The target is a PD(D/E)XK endonuclease domain-containing protein from Natrialbaceae.

Target sequence: MSVADNADWGRTVETAACDRWPLEHVAGDDSPEWFDARTVAPIETPLASSPIAEEGTPVEVKACRRRYRGRYGRWWIRRENHERLLEAGGEYVLAVYDHAEGDVCRMALTSATTVDALVTSWWECGDGGRCADQYRQVPWTAAFDDLRGPGGR

Starting binder: MPGLMYVYDPATGETRPSLPPGGTTEQALALYRRIRETARDEAAVRAARDALLEQWARQGPDDPVDESDLTPAEREFLRERRR

Co-folded model of the target and the binder:
């Protein structure tokens, strides 16, 4: 059995996304903090003559555990970041990993517009300090239906 | 294509189009309507329609929906699901 270090899951998922789609991680001190990657070529689909996303599209990569303490994992989406991504015509990669098995289970590529339809309300940050931003926790079951059982196929 | 998810399974290496799961008939109709409004051409609309119907047949219950305000294209979409 292989179990990845918790510190590496964000990097592991970003690497997997960049390997699957023509993305490069946006690095450096001057990079915007509201997305993690950018397309370096159009993302194509055999379903249509038009690409899913054009070259230069910002992409936010979100990952969560398949299960944590008996509950399904959730993606944390900050409203400010989401709205900037939406305005830019950006994409999400939504990923689920199984910490115990050390595997990335699924990754979904979808538009910020599609995710906007999944986020119908925003919650306030609860501590009141620096965080005045609104956020939403989205369970991965909002995107995937085939991972609920033991072993997820 | 707007409104679809492209779901990659690293274990199989396959990527498939998908609806958000747990959808109702009204949500599937709303997604189809959005695709018709935003897709770049009719071939893209048709491809997205076929993907939605395939997934809907696998995942969704055939719950009742109010058909009184549906367009002809939306009525055909619903009837194709129920065949």
């Amino acid at each position: 059995m292989s179990v990845a270090d918790n510190a590496d899951w964000g990097r592991t998922v970003e690497t997997a996304a960049c390997d699957r789609w023509p993305l490069e991680h946006v690095a450096g001190d001057d990079s915007p903090e509201w997305f993690d990657a950018r397309t370096v070529a159009p993302i194509e689909t055999p379903l249509a003559s038009s690409p899913i996303a054009e070259e230069g599209t910002p992409v936010e990569v979100k990952a969560c555990r398949r299960r944590y303490r008996g509950r399904y994992g959730r993606w944390w989406i900050r409203r400010e970041n989401h709205e900037r991504l939406l305005e830019a015509g950006g994409e999400y990669v939504l990923a689920v990993y199984d910490h115990a098995e050390g595997d990335v289970c699924r990754m979904a590529l979808t538009s910020a517009t599609t995710v906007d339809a999944l986020v119908t309300s925003w919650w306030e940050c609860g501590d009141g300090g620096r965080c005045a931003d609104q956020y939403r926790q989205v369970p991965w079951t909002a995107a995937f239906d085939d991972l609920r059982g033991p072993g997820g196929r | 294509m707007p409104g679809l998810m492209y779901v990659y399974d690293p274990a199989t290496g396959e990527t498939r189009p998908s609806l958000p799961p747990g959808g109702t008939t009204e949500q599937a109709l709303a997604l189809y309507r959005r695709i018709r409004e935003t897709a770049r051409d009719e071939a893209a609309v048709r491809a997205a329609r076929d993907a939605l119907l395939e997934q809907w047949a696998r995942q969704g219950p055939d719950d009742p929906v109010d058909e009184s305000d549906l367009t002809p294209a939306e009525r055909e979409f619903l009837r194709e699901r129920r065949r």

All structures and binding outcomes below were predicted by computer, not measured.

## Round 1: First strand and first helix

M5Q/Y8K/R34H/E37R produced a large predicted loss, and the variant could not be placed reliably on the target. In the binder's first strand, M5 had rested on target T110, T114 and A143, and Y8 on target R20, W21 and M107. Glutamine and lysine probably supplied less suitable nonpolar surface, although the two helix swaps, at positions without stable contacts, may also have contributed.

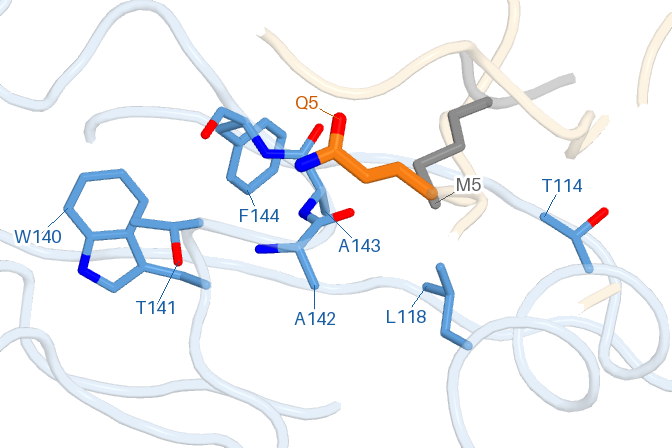
M5Q overlaid on the earlier pose near target T114, A143 and F144, with the old side chain gray, the new one orange and target residues blue. In every panel, a dashed line is a polar contact in that particular model; the discussion ignores those that don't recur across predictions.

## Round 2: End of the first strand

With D9P, predicted affinity decreased. Binder D9 had formed a salt bridge with target R106, and the variant had no dependable pose. Proline lacks both the negative charge and a backbone NH, so it may have cost the ion pair and distorted the strand.

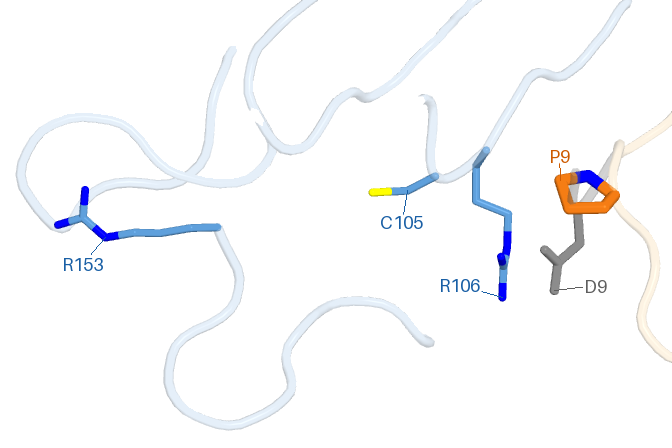
D9P beside target C105, R106 and R153.

## Round 3: Loops and the second strand

P10G/T15R/P20A/R40E left predicted affinity about the same and was not kept. In a shifted pose, the binder's loop residue G10 made a backbone hydrogen bond with target C105, replacing proline's contact with V104, while strand residue R15 reached target W21 and the R20 backbone. Binder D9 lost its salt bridge, so gains and losses may have cancelled.

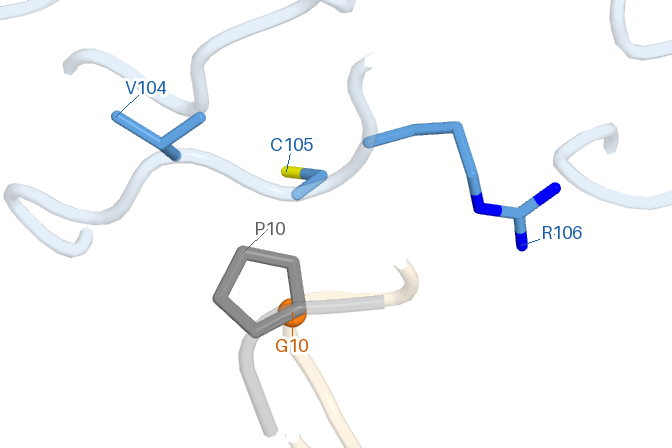
P10G beside target V104, C105 and R106.

## Round 4: Positions 15, 40 and 44

T15K/R40F/A44Q was predicted to bind far worse, and no trustworthy complex emerged. Of the original residues, only binder T15 had a stable contact, a hydrogen bond to target R20. Lysine could be repelled there, but arginine was tolerated in round 3, so charge alone was a poor explanation.

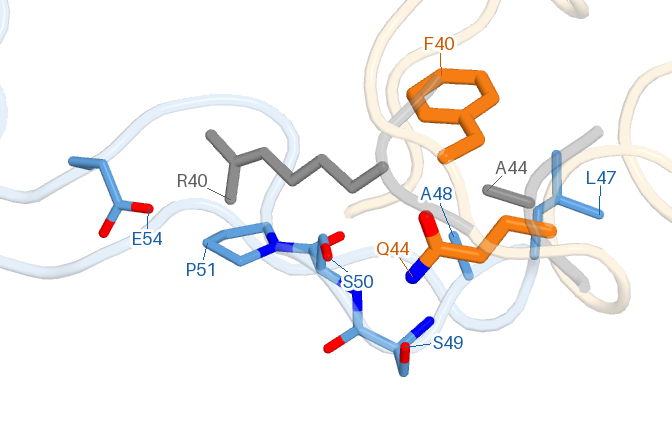
R40F/A44Q overlaid on the earlier pose near target L47 to P51 and E54.

## Round 5: Three loop positions

M1L/D41H/Q59Y made no appreciable difference to predicted binding, and the starting design remained the running best. Binder positions 1 and 41 had no lasting target contact before or after. Y59 only grazed target D145, which Q59 had leaned on, suggesting that this contact mattered little.

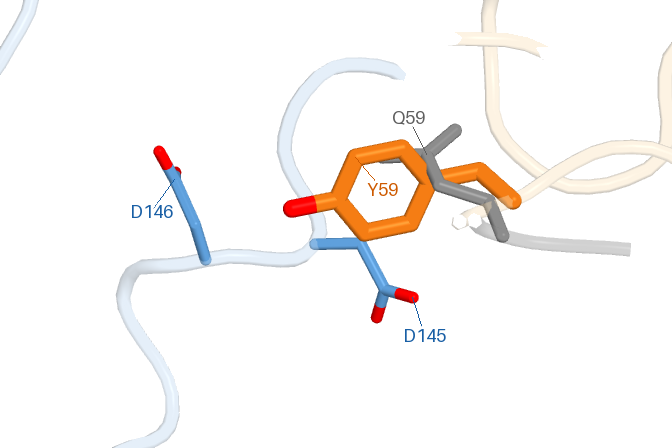
Q59Y near target D145 and D146.

## Round 6: Both strands and a loop

L4F/L19K/Q59Y brought a predicted loss. Binder F4 kept the backbone hydrogen bond to target T110, and Y59 still met D145. However, K19 in the second strand gave up a light touch on target A143, and binder P21 lost target A143 and F144. Poorer coverage of that nonpolar patch was a plausible cause.

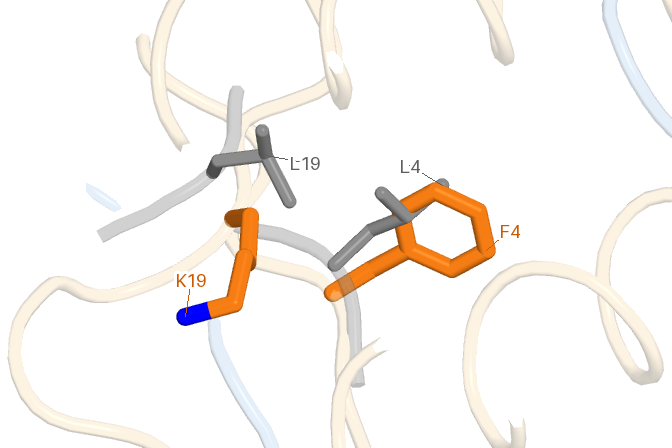
L4F/L19K, with no target residue close enough to draw.

## Round 7: Middle of the first strand

With V7T, predicted affinity increased, and this variant became the running best. Threonine retained valine's contact with target F144. Both are beta-branched and suit a strand, but the added hydroxyl formed no evident bond to the target, so the contacts did not explain the gain.

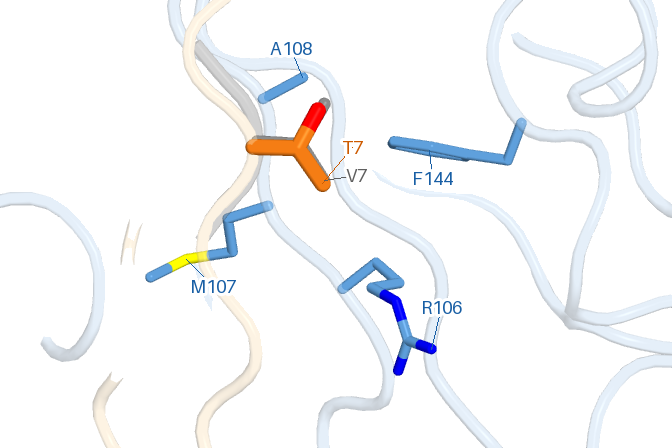
V7T among target R106, M107, A108 and F144.

## Round 8: The loop after the second strand

P21R was predicted to bind worse than the running best. Binder P21 had lain across target A142, A143, F144 and D145. Arginine touched only T141 and A142, adding a backbone hydrogen bond to the latter. That bond apparently did not repay the loss of the compact ring's packing.

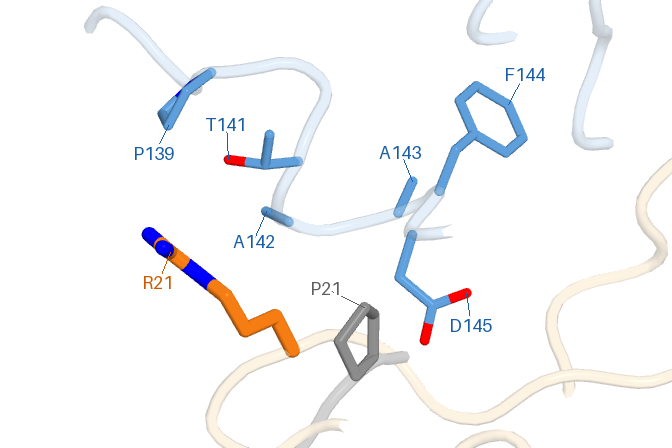
P21R beside target T141 to D145.

## Round 9: Strand, loop and helix

L4S/Y8F/P20Q/T38Y lowered predicted affinity sharply, leaving the binding mode uncertain. Binder T38, in the first helix, had engaged target L47, A48 and S49, where tyrosine may have been too bulky. Y8F removed only a hydroxyl near target R20 and W21, but its effect could not be separated from the other swaps.

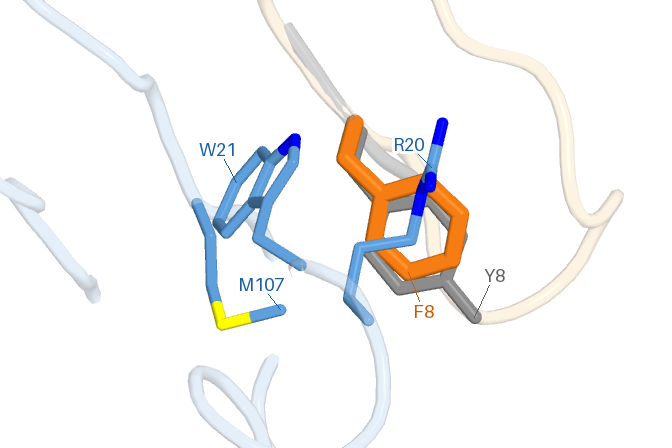
Y8F beside target R20, W21 and M107.

## Round 10: Three aromatic side chains

A large predicted loss followed M5Y/T15W/I35W, with no reliable placement of the binder. Binder M5 had sat against target T110 and A143, T15 had bonded to target R20, and helix residue I35 had brushed target L47. Large rings may have crowded any of these sites.

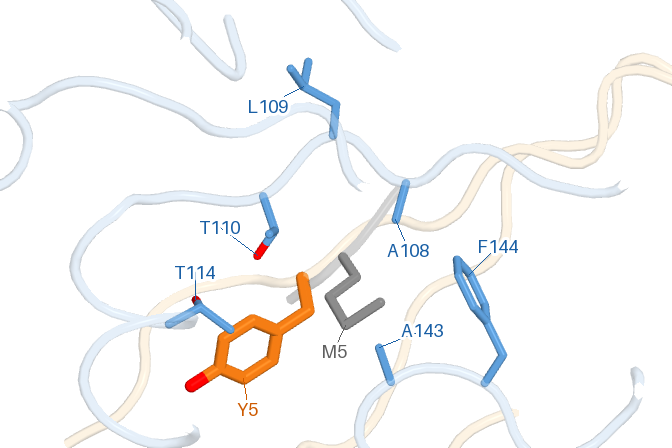
M5Y near target A108, T110, A143 and F144.

## Round 11: Position 17

Predicted affinity decreased with P17M. Both residues met target L47 from the binder's second strand. Binder A48 lost its own contact with L47, while others appeared, including a salt bridge from binder R16 to target D146. This mixed picture gave no clear explanation, though a long, flexible side chain may have fitted less well.

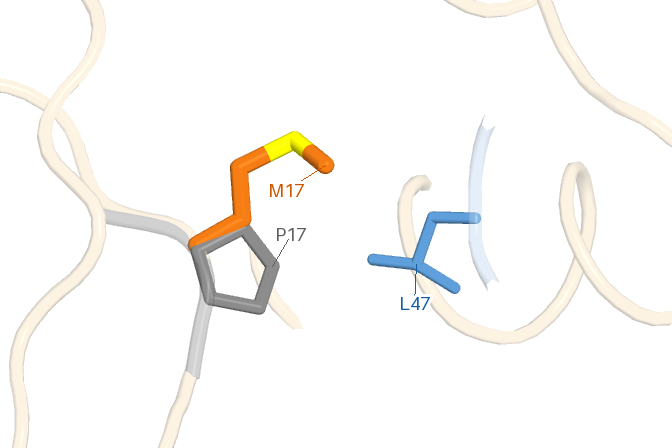
P17M beside target L47.

## Round 12: Positions 5, 6 and 23

M5L/Y6H/G23Q produced a large predicted gain and joined V7T in the running best. Binder L5 kept target A143 and exchanged T110 for A108. Binder H6 preserved the contact with target I52 and the backbone bond to L109, and now also pressed against L109 instead of T45. Loop residue Q23 had no stable partner. Leucine's branched nonpolar shape and histidine's smaller ring may have seated the strand better, but no swap was tested alone.

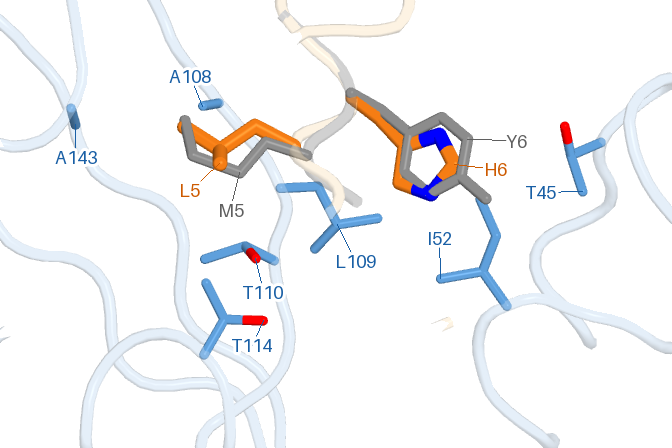
M5L/Y6H among target I52, A108, L109 and A143.

## Round 13: The second helix

R58D was predicted to bind far worse. Binder R58 had formed a salt bridge with target D145, whereas aspartate made no lasting contact and was probably repelled by that acidic loop. The binder also lost contacts elsewhere, with target L47 and E44.

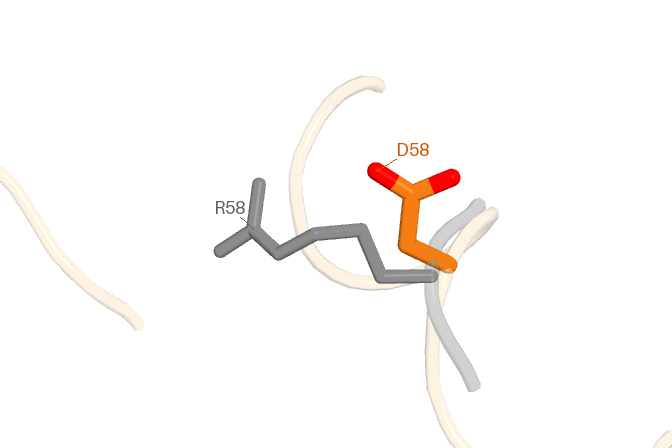
R58D, with the old binder overlaid on the new pose and no target residue close enough to draw.

## Round 14: First strand and positions 20 and 21

With L4Y/D9L/P20W/P21H, predicted affinity decreased steeply, and no convincing pose was found. Leucine could not reproduce binder D9's salt bridge with target R106, echoing round 2. Larger rings also replaced the loop prolines that had covered target L118 and A142 to D145, so several causes were possible.

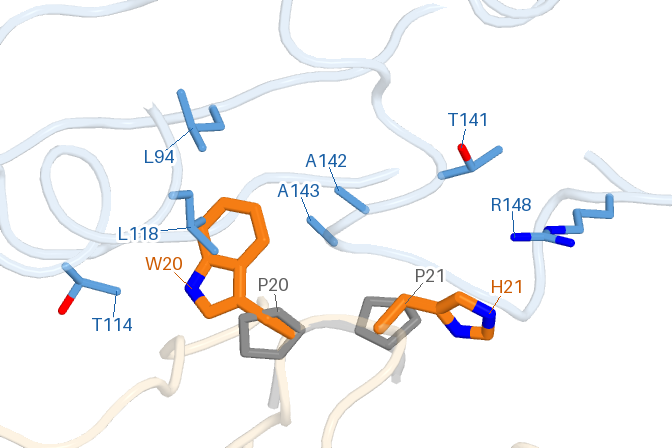
P20W/P21H near target L118, T141, A142 and A143.

## Round 15: The amino terminus

M1P gave a predicted loss. Binder M1 had no settled contact, and proline merely grazed target A117. In the binder's first helix, I35 lost target L47 and T38 lost target A48, though how a terminal swap would cause this was unclear.

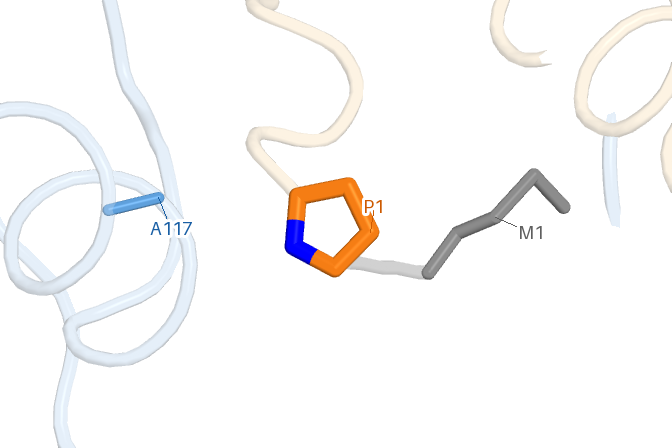
M1P near target A117, with the old binder overlaid on the new pose.

## Round 16: Second strand to first helix

P17V/P20T/P21V/L31I was predicted to bind better and was carried forward. The pose shifted, with binder V17 still against target L47. Binder V21 lost proline's contacts, but T20 hydrogen-bonded to the backbone of target A142, and binder Q23 to target T141. Helix residue I31 reached target A117, whereas leucine had lacked a stable contact. Together, these additions probably outweighed what was lost.

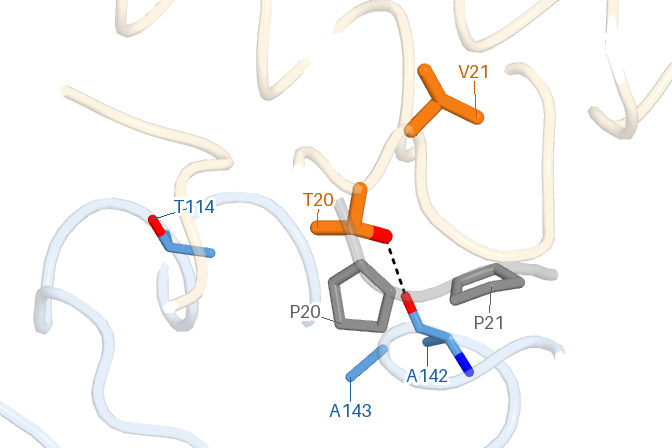
P20T/P21V near target T114, A142 and A143, with the old binder overlaid on the new pose.

## What the predictions favor

The overall best design came from round 16. It carried M5L/Y6H/V7T/P17V/P20T/P21V/G23Q/L31I, had a confidently modelled interface, and was predicted to bind far better than the start.

Final binder: MPGLLHTYDPATGETRVSLTVGQTTEQALAIYRRIRETARDEAAVRAARDALLEQWARQGPDDPVDESDLTPAEREFLRERRR

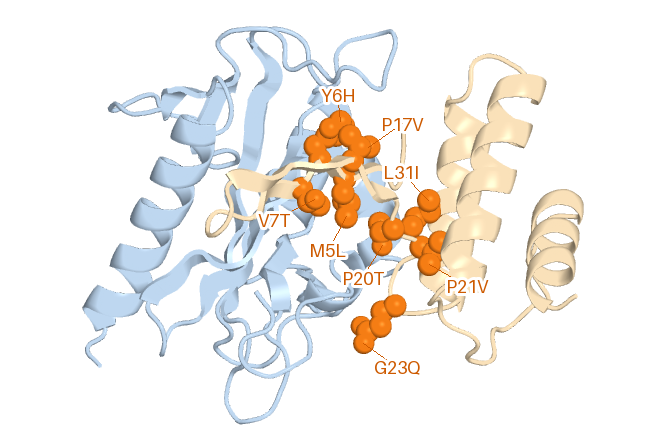
The final complex, with the target pale blue, the binder pale orange and side chains that differ from the start as orange spheres.

The predictions favored a binder strand held by backbone hydrogen bonds from positions 4, 6 and 8 to target T110, L109 and M107. Along it, the best combination had leucine at 5 against target T110 and A143, histidine at 6 against T45 and I52, and threonine at 7 against F144. Tyrosine at 8 covered target R20, W21 and M107, and aspartate at 9 paired with R106. Only the threonine's benefit was shown by a single swap.

Beyond the strand, they favored a compact nonpolar residue at 17 on target L47, and polar residues at 20 and 23 bonding to target A142 and T141. The binder's first helix set A30 and I31 against target A117, Q27 against target L118 and T120, and R34 opposite target D116.

They disfavored proline at binder positions 1 and 9, methionine at 17, arginine at 21, and especially aspartate at 58, where arginine had paired with target D145. Glutamine or tyrosine at 5 and lysine at 8 also deserve caution, although their predicted losses came in combination with other swaps.